The target is a bacterial BrnT family toxin.

Target sequence: MGVRFEWDPPKAAANLRTHRVSFAEAVTVLEDEFALTREDPDAVEEPRFVTLGLSSLGNLLVVVYAYREPDIIRVISAWKANKHQRVLYEEGRS

Starting nanobody (numbered sequentially, not by an antibody scheme): QWQLVESGGGLVQAGGSLRLSCTASGFTVSDNPMGWYRQTAGNEREWVAFIMTSGRTFYADSVKGRFTISRDNAKNTVYLQMNSLKPEDTAVYYCAAIEIIGFIKAHWGQGTPVTVSS

The two are predicted to dock like this:
């Protein structure tokens, strides 16, 4: 049984409006074997993670999500990586 | 290969205490987020406690103030100290490690049963 992705629809709509990234695209980042993941230092009530990776559309994205249930990832926000993050991602590939 | 072995489960009276241990091999516990989950028959596993690589901890509301997650890096072991146990805490307890390099995924132990009698 694989990992399922969930999100709050109003939050997904706001993220698309603000950052021009859909959560449907964002979750494809989590299948990038070269993605860089770290713990979210701003998490308050539950553990959260931040992943920098390539989407299925070829965009380098930052995705913030919670992963406390063993088979559910809940997407919180996503946006396109900046130049510094792109450098970090490219260095991890070499 | 990543392996997790839980121990310390057993039978305890309500109000009592137990300490669960989870010893890891194939990876370092301080380099990975670690957690405890529990499962009752016919239900999905539920999250109990989590310790991040930074040492920050998170707890489910049902166990806050009663359970404490900690780790001993020299022994490559994560603990769950369970105090003021209630019959509702009866479950099989699983240790998990979150591998975050590459694809994010959880690795599981085989579980250690805990029974809290009234």

Every structure and every verdict on binding here comes from prediction, not measurement.

## Design 1

Q: In the binder's CDR2, R56 hydrogen-bonds to the backbone of target P41 and A43. What does R56→K do?

A: It is predicted to be harmless, and the start remains the incumbent, the best design so far. Lysine keeps only the bond to A43, which suggests that the one to P41 is dispensable.

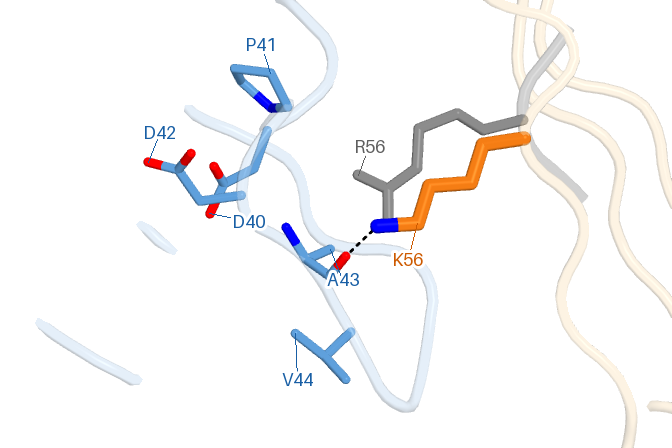
R56→K near target P41 and A43, with the old side chain gray, the new one orange and target residues blue. Throughout, dashed lines are the polar contacts of just the one model drawn; only those that persist from model to model count as bonds in the text.

## Design 2

Q: Binder M52, also in CDR2, lies against target E39, P47 and F49. How does M52→K fare?

A: It ranks far worse and is dropped. Lysine cannot be placed reliably in the model, so its contacts are unknown. A charge may be costly against the nonpolar proline and phenylalanine, even with a glutamate nearby.

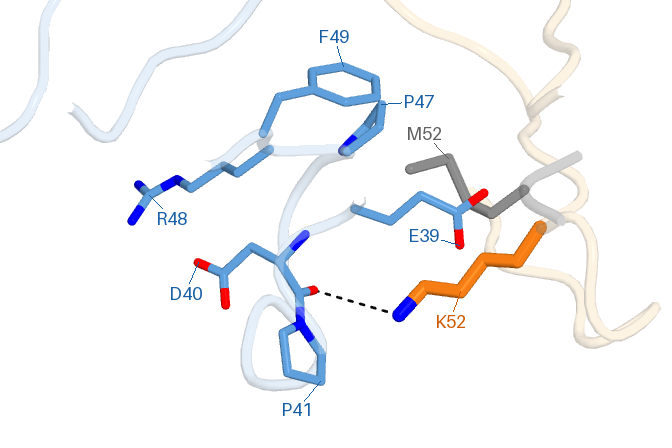
M52→K beside target E39, P47 and F49.

## Design 3

Q: In CDR3, binder I98 touches target Y67. What follows from I98→L?

A: The calculation favors it, making this the incumbent. L98 reaches target F49 as well as Y67, and binder G102 gains a backbone hydrogen bond to target T37, although binder I100 and F103 lose some contacts. Moving the side chain's branch outward may help the loop settle against the aromatic rings.

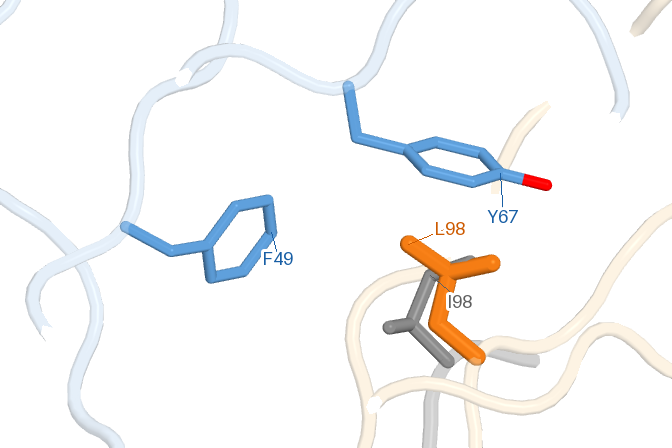
I98→L with target F49 and Y67.

## Design 4

Q: The ring of binder F50, in CDR2, rests on target P47. What is the effect of F50→D?

A: It is predicted to destabilize the complex and is not kept. Aspartate still meets P47, but a small charged group is probably a poor partner for proline's nonpolar ring. Binder E44 also comes close to the like-charged target E69.

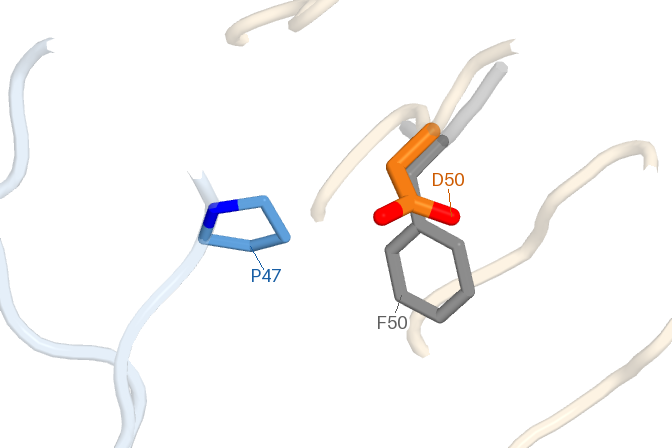
F50→D next to target P47.

## Design 5

Q: Binder T53 contacts target E39, with hydrogen bonds from both backbone and side chain, while binder R56 bonds to target P41 and A43. How does T53→D + R56→G compare?

A: The pair ranks worse, so the incumbent stays. D53 trades those bonds for a negative charge beside E39, and G56 makes no lasting contact, though binder S54 picks up a bond to E39. Repulsion is a plausible cause, but neither substitution is tested alone.

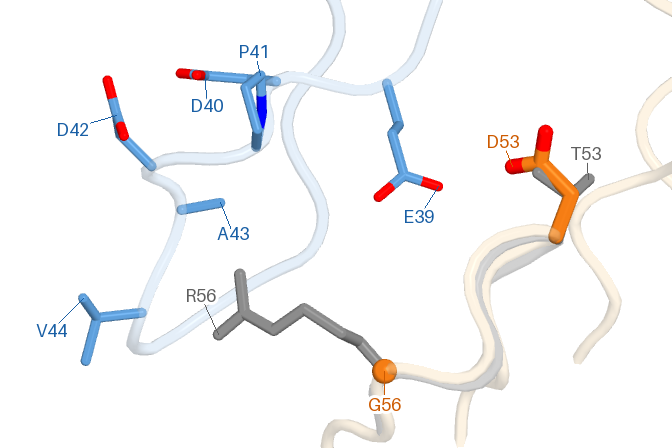
T53→D + R56→G near target E39, P41 and A43.

## Design 6

Q: Binder M52 touches target E39, P47 and F49, and binder I100 in CDR3 touches target T37. What comes of M52→Y + I100→L?

A: Together they are predicted to stabilize the complex, and both join the incumbent. Y52 lies against E39 and P47 and hydrogen-bonds to the backbone of target D40 and R48. L100 spans T37 and F49, and binder F50, F103 and A106 gain contacts too. The benefit could come from the new bonds, closer nonpolar packing, or both.

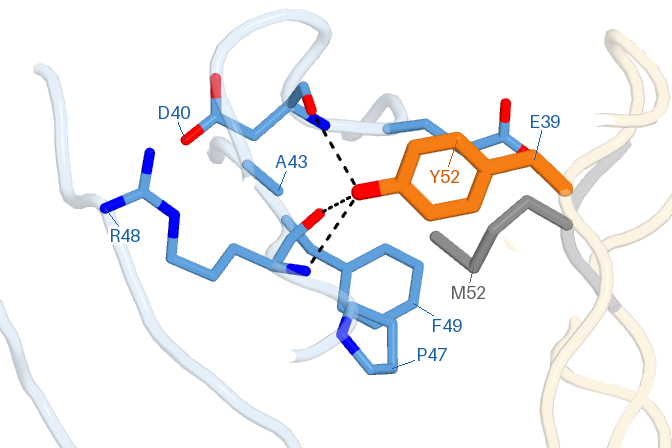
M52→Y among target E39, D40, P47 and R48.

## Design 7

Q: With Y52 in the binder, R56 still bonds to the backbone of target P41 and A43. What does R56→K do in this setting?

A: The ranking hardly moves, and R56 stays. Lysine makes both backbone bonds here, so its amine seems an adequate stand-in for arginine's donors.

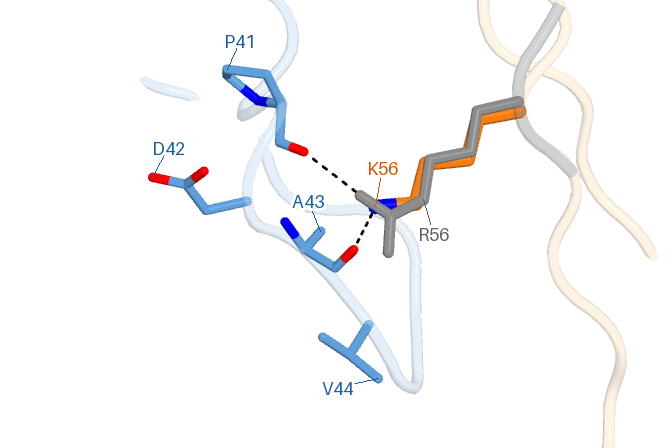
R56→K alongside target P41 and A43.

## Design 8

Q: Binder Y52 touches target E39 and P47 and bonds to target D40 and R48, while binder T53 bonds to E39. How does Y52→M + T53→S rank?

A: About level with the incumbent, which is retained. Methionine loses tyrosine's bonds but covers target E39, P47 and F49, and serine preserves both bonds to E39. This cautions against crediting tyrosine alone for design 6: binder L100 may contribute, or serine may offset a loss.

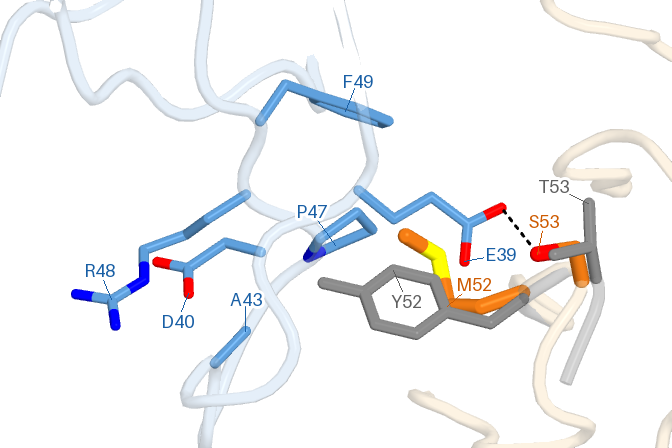
Y52→M + T53→S with target E39, P47 and F49.

## Design 9

Q: Binder L100 sits against T37 and F49 on the target's strands. What happens with L100→H?

A: The calculation disfavors it, and leucine stays. Histidine touches T37 and bonds to its backbone, but leaves F49, and binder G102 loses its own bond to T37. The new polar contact apparently does not repay those losses.

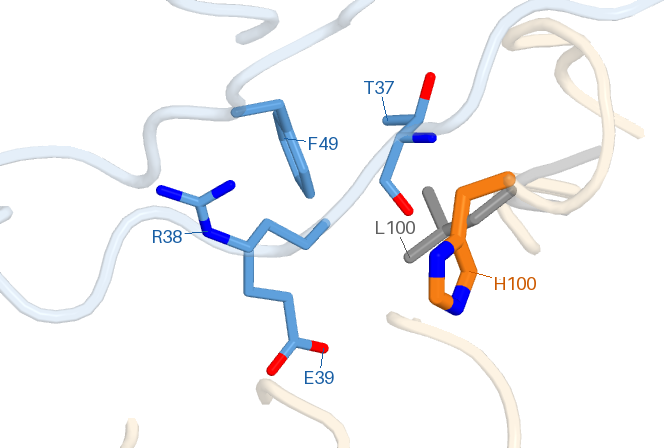
L100→H near target T37 and F49.

## Design 10

Q: Binder R56 reaches the backbone of target P41 and A43 with a long side chain. What is predicted for R56→H?

A: Essentially no change, so the incumbent stands. Histidine only grazes A43 and makes neither hydrogen bond, implying that these bonds add little.

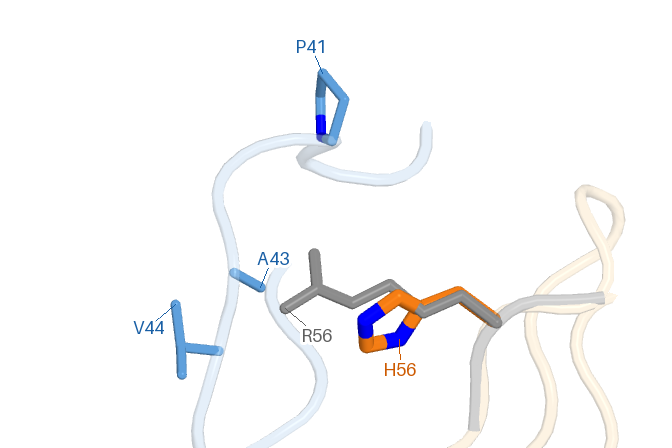
R56→H beside target P41, A43 and V44.

## Design 11

Q: In CDR3, binder F103 contacts L30 on a target helix. Does F103→I matter?

A: It is predicted to be harmless, but is not adopted. Isoleucine keeps the L30 contact, while binder I104 gains target T37 and binder A106 loses target Y67. An aromatic ring appears unnecessary here.

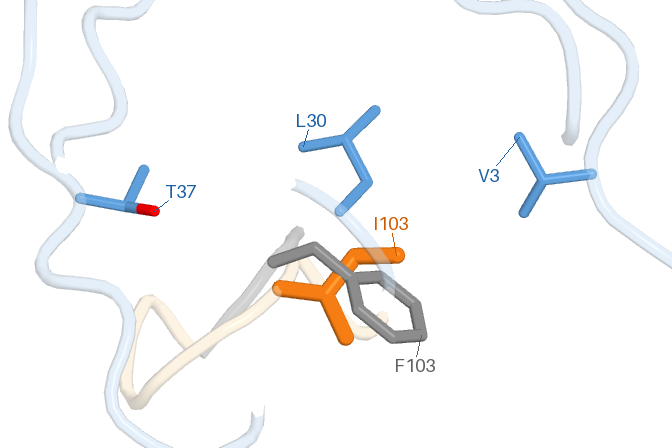
F103→I with target V3, L30 and T37.

## Design 12

Q: Binder Y52 lies along target E39 and P47, bonding to the backbone of target D40 and R48. How does Y52→R fare?

A: It is predicted to be harmful and is set aside. Arginine keeps the E39 contact and the D40 bond and meets target P41, but loses P47 and R48. Length and hydrogen bonding seem insufficient without the nonpolar contact to P47.

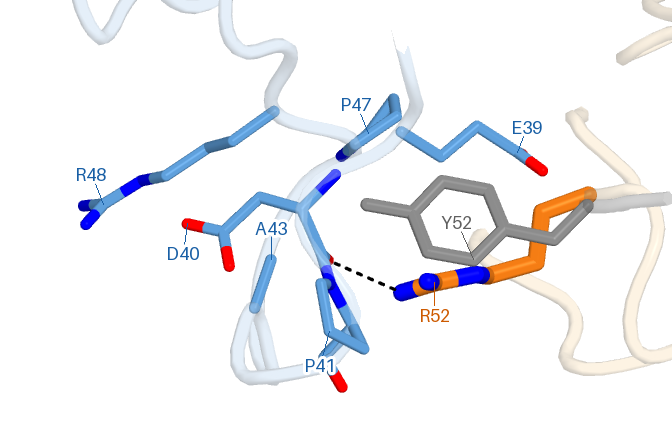
Y52→R among target E39, D40, P41 and P47.

## Design 13

Q: Binder S54 brushes target E39, and the backbone of binder G102 bonds to target T37. What does S54→T + G102→N bring?

A: The design ranks about the same, and neither substitution is carried forward. T54 remains marginal. N102 gives up the T37 bond, instead touching target E33 and A35 and bonding to the E33 backbone, perhaps an even exchange.

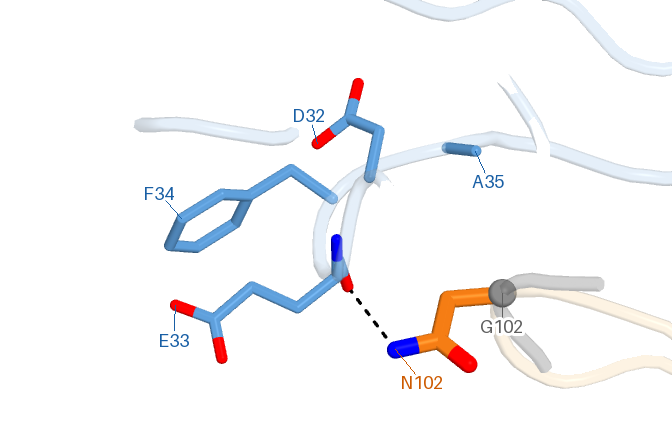
G102→N near target E33 and A35.

## Design 14

Q: Binder A106, in CDR3, touches target Y67. What is the result of A106→W?

A: It is predicted to be helpful and enters the incumbent. Tryptophan extends across target Y67 and P70 and hydrogen-bonds to the P70 backbone. Its broad ring likely outweighs the contacts lost by binder L98 and F103, and the approach of binder E44 to the like-charged target D71.

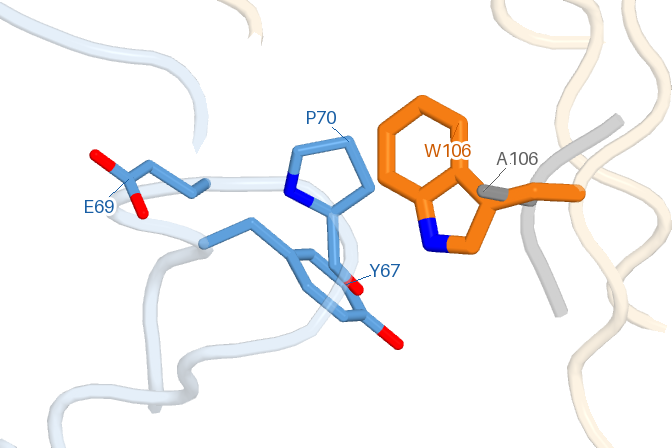
A106→W with target Y67, E69 and P70.

## Design 15

Q: Binder Y52 now contacts target E39, D40 and P47, with bonds to the target backbone at D40 and R48. Where does Y52→H rank?

A: Far worse than the incumbent, which keeps tyrosine. Histidine touches only E39. Its smaller, more polar ring probably cannot cover P47 or reach the backbone groups.

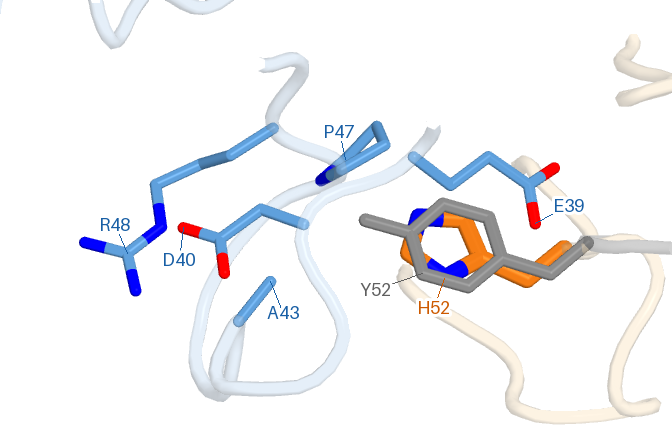
Y52→H beside target E39, D40, P47 and R48.

## Design 16

Q: Binder Y59 in CDR2 skims target E45, while binder W106 covers target Y67 and P70. What follows from Y59→N + W106→S?

A: The pair is disfavored by the calculation and discarded. N59 stays peripheral, and S106 touches and hydrogen-bonds to Y67 but loses P70. Removing the large ring is the likelier cause, given design 14, though a cost at position 59 is not excluded.

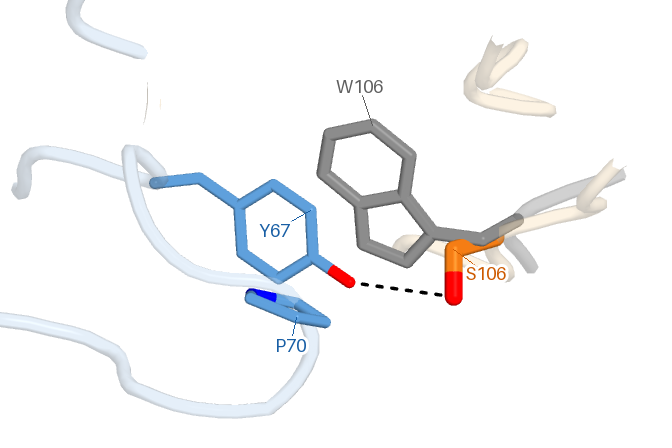
W106→S next to target Y67 and P70.

## Design 17

Q: Binder Y52 engages target E39, D40, P47 and R48, and binder I104 in CDR3 rests on target T37. What does Y52→V + I104→T do?

A: It is predicted to destabilize the complex greatly, so the incumbent holds. Valine retains only E39, and T104 makes just glancing contact with target T37, Y65 and Y67. Lost packing at either site could contribute.

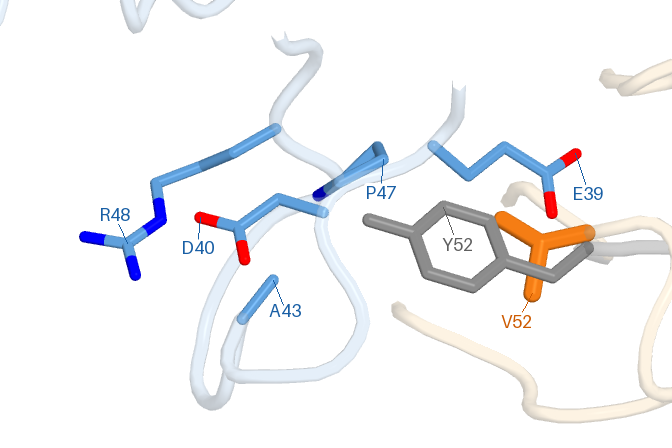
Y52→V near target E39, D40, P47 and R48.

## Design 18

Q: Binder Y52 meets target E39 and P47 and bonds to target D40 and R48. How does Y52→L compare?

A: The calculation strongly disfavors it, and tyrosine stays. Leucine contacts only E39. Since methionine is tolerated in design 8, reach and shape seem to matter beyond nonpolar character alone.

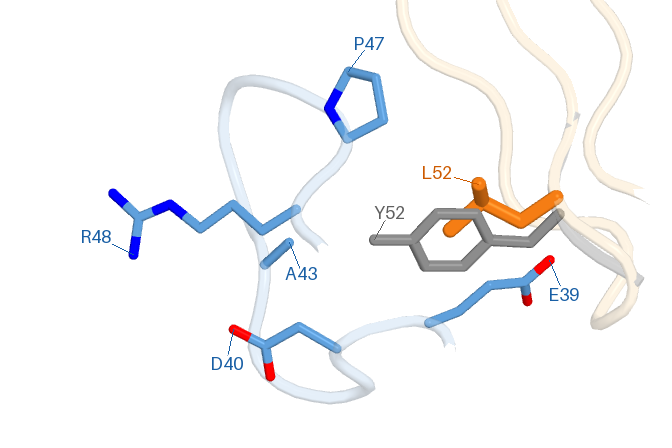
Y52→L among target E39, D40, P47 and R48.

## What the predictions favor

The best design overall is design 14, which carries M52→Y + I98→L + I100→L + A106→W and ranks far better than the start, with a confidently predicted interface.

Final sequence: QWQLVESGGGLVQAGGSLRLSCTASGFTVSDNPMGWYRQTAGNEREWVAFIYTSGRTFYADSVKGRFTISRDNAKNTVYLQMNSLKPEDTAVYYCAALELIGFIKWHWGQGTPVTVSS

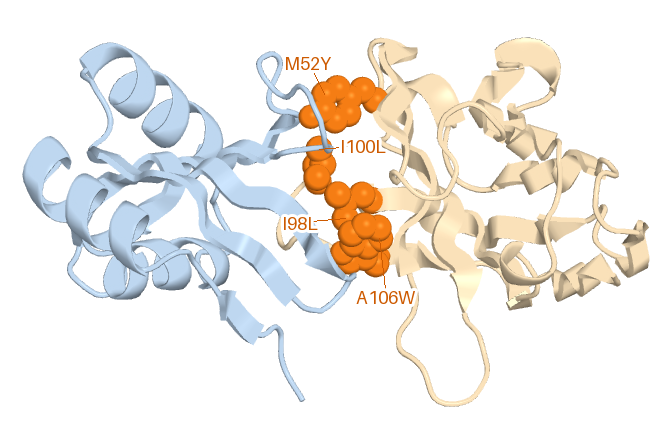
The whole final complex, with the target pale blue, the binder pale orange and side chains that differ from the start as orange spheres.

In the binder's CDR2, the predictions favor a long, uncharged side chain at 52 that spans target E39 and P47. Tyrosine does this while bonding to the target backbone, and methionine also reaches both. Lysine, arginine, histidine and leucine are disfavored, as is valine in the pair tested. Binder position 50 prefers phenylalanine to aspartate, and a small hydroxyl side chain at 53 appears to suit target E39.

In CDR3, they favor leucine at 98 against target F49, leucine over histidine at 100 beside target T37, and tryptophan at 106 across target Y67 and P70. Binder positions 54, 56, 102 and 103 look more forgiving, each accepting at least one alternative.

Overall, the calculation prefers well-fitted nonpolar and aromatic contacts, supported by hydrogen bonds to the target backbone. It argues against placing acidic residues beside target E39 or P47, and against giving up a nonpolar contact merely to add a hydrogen bond.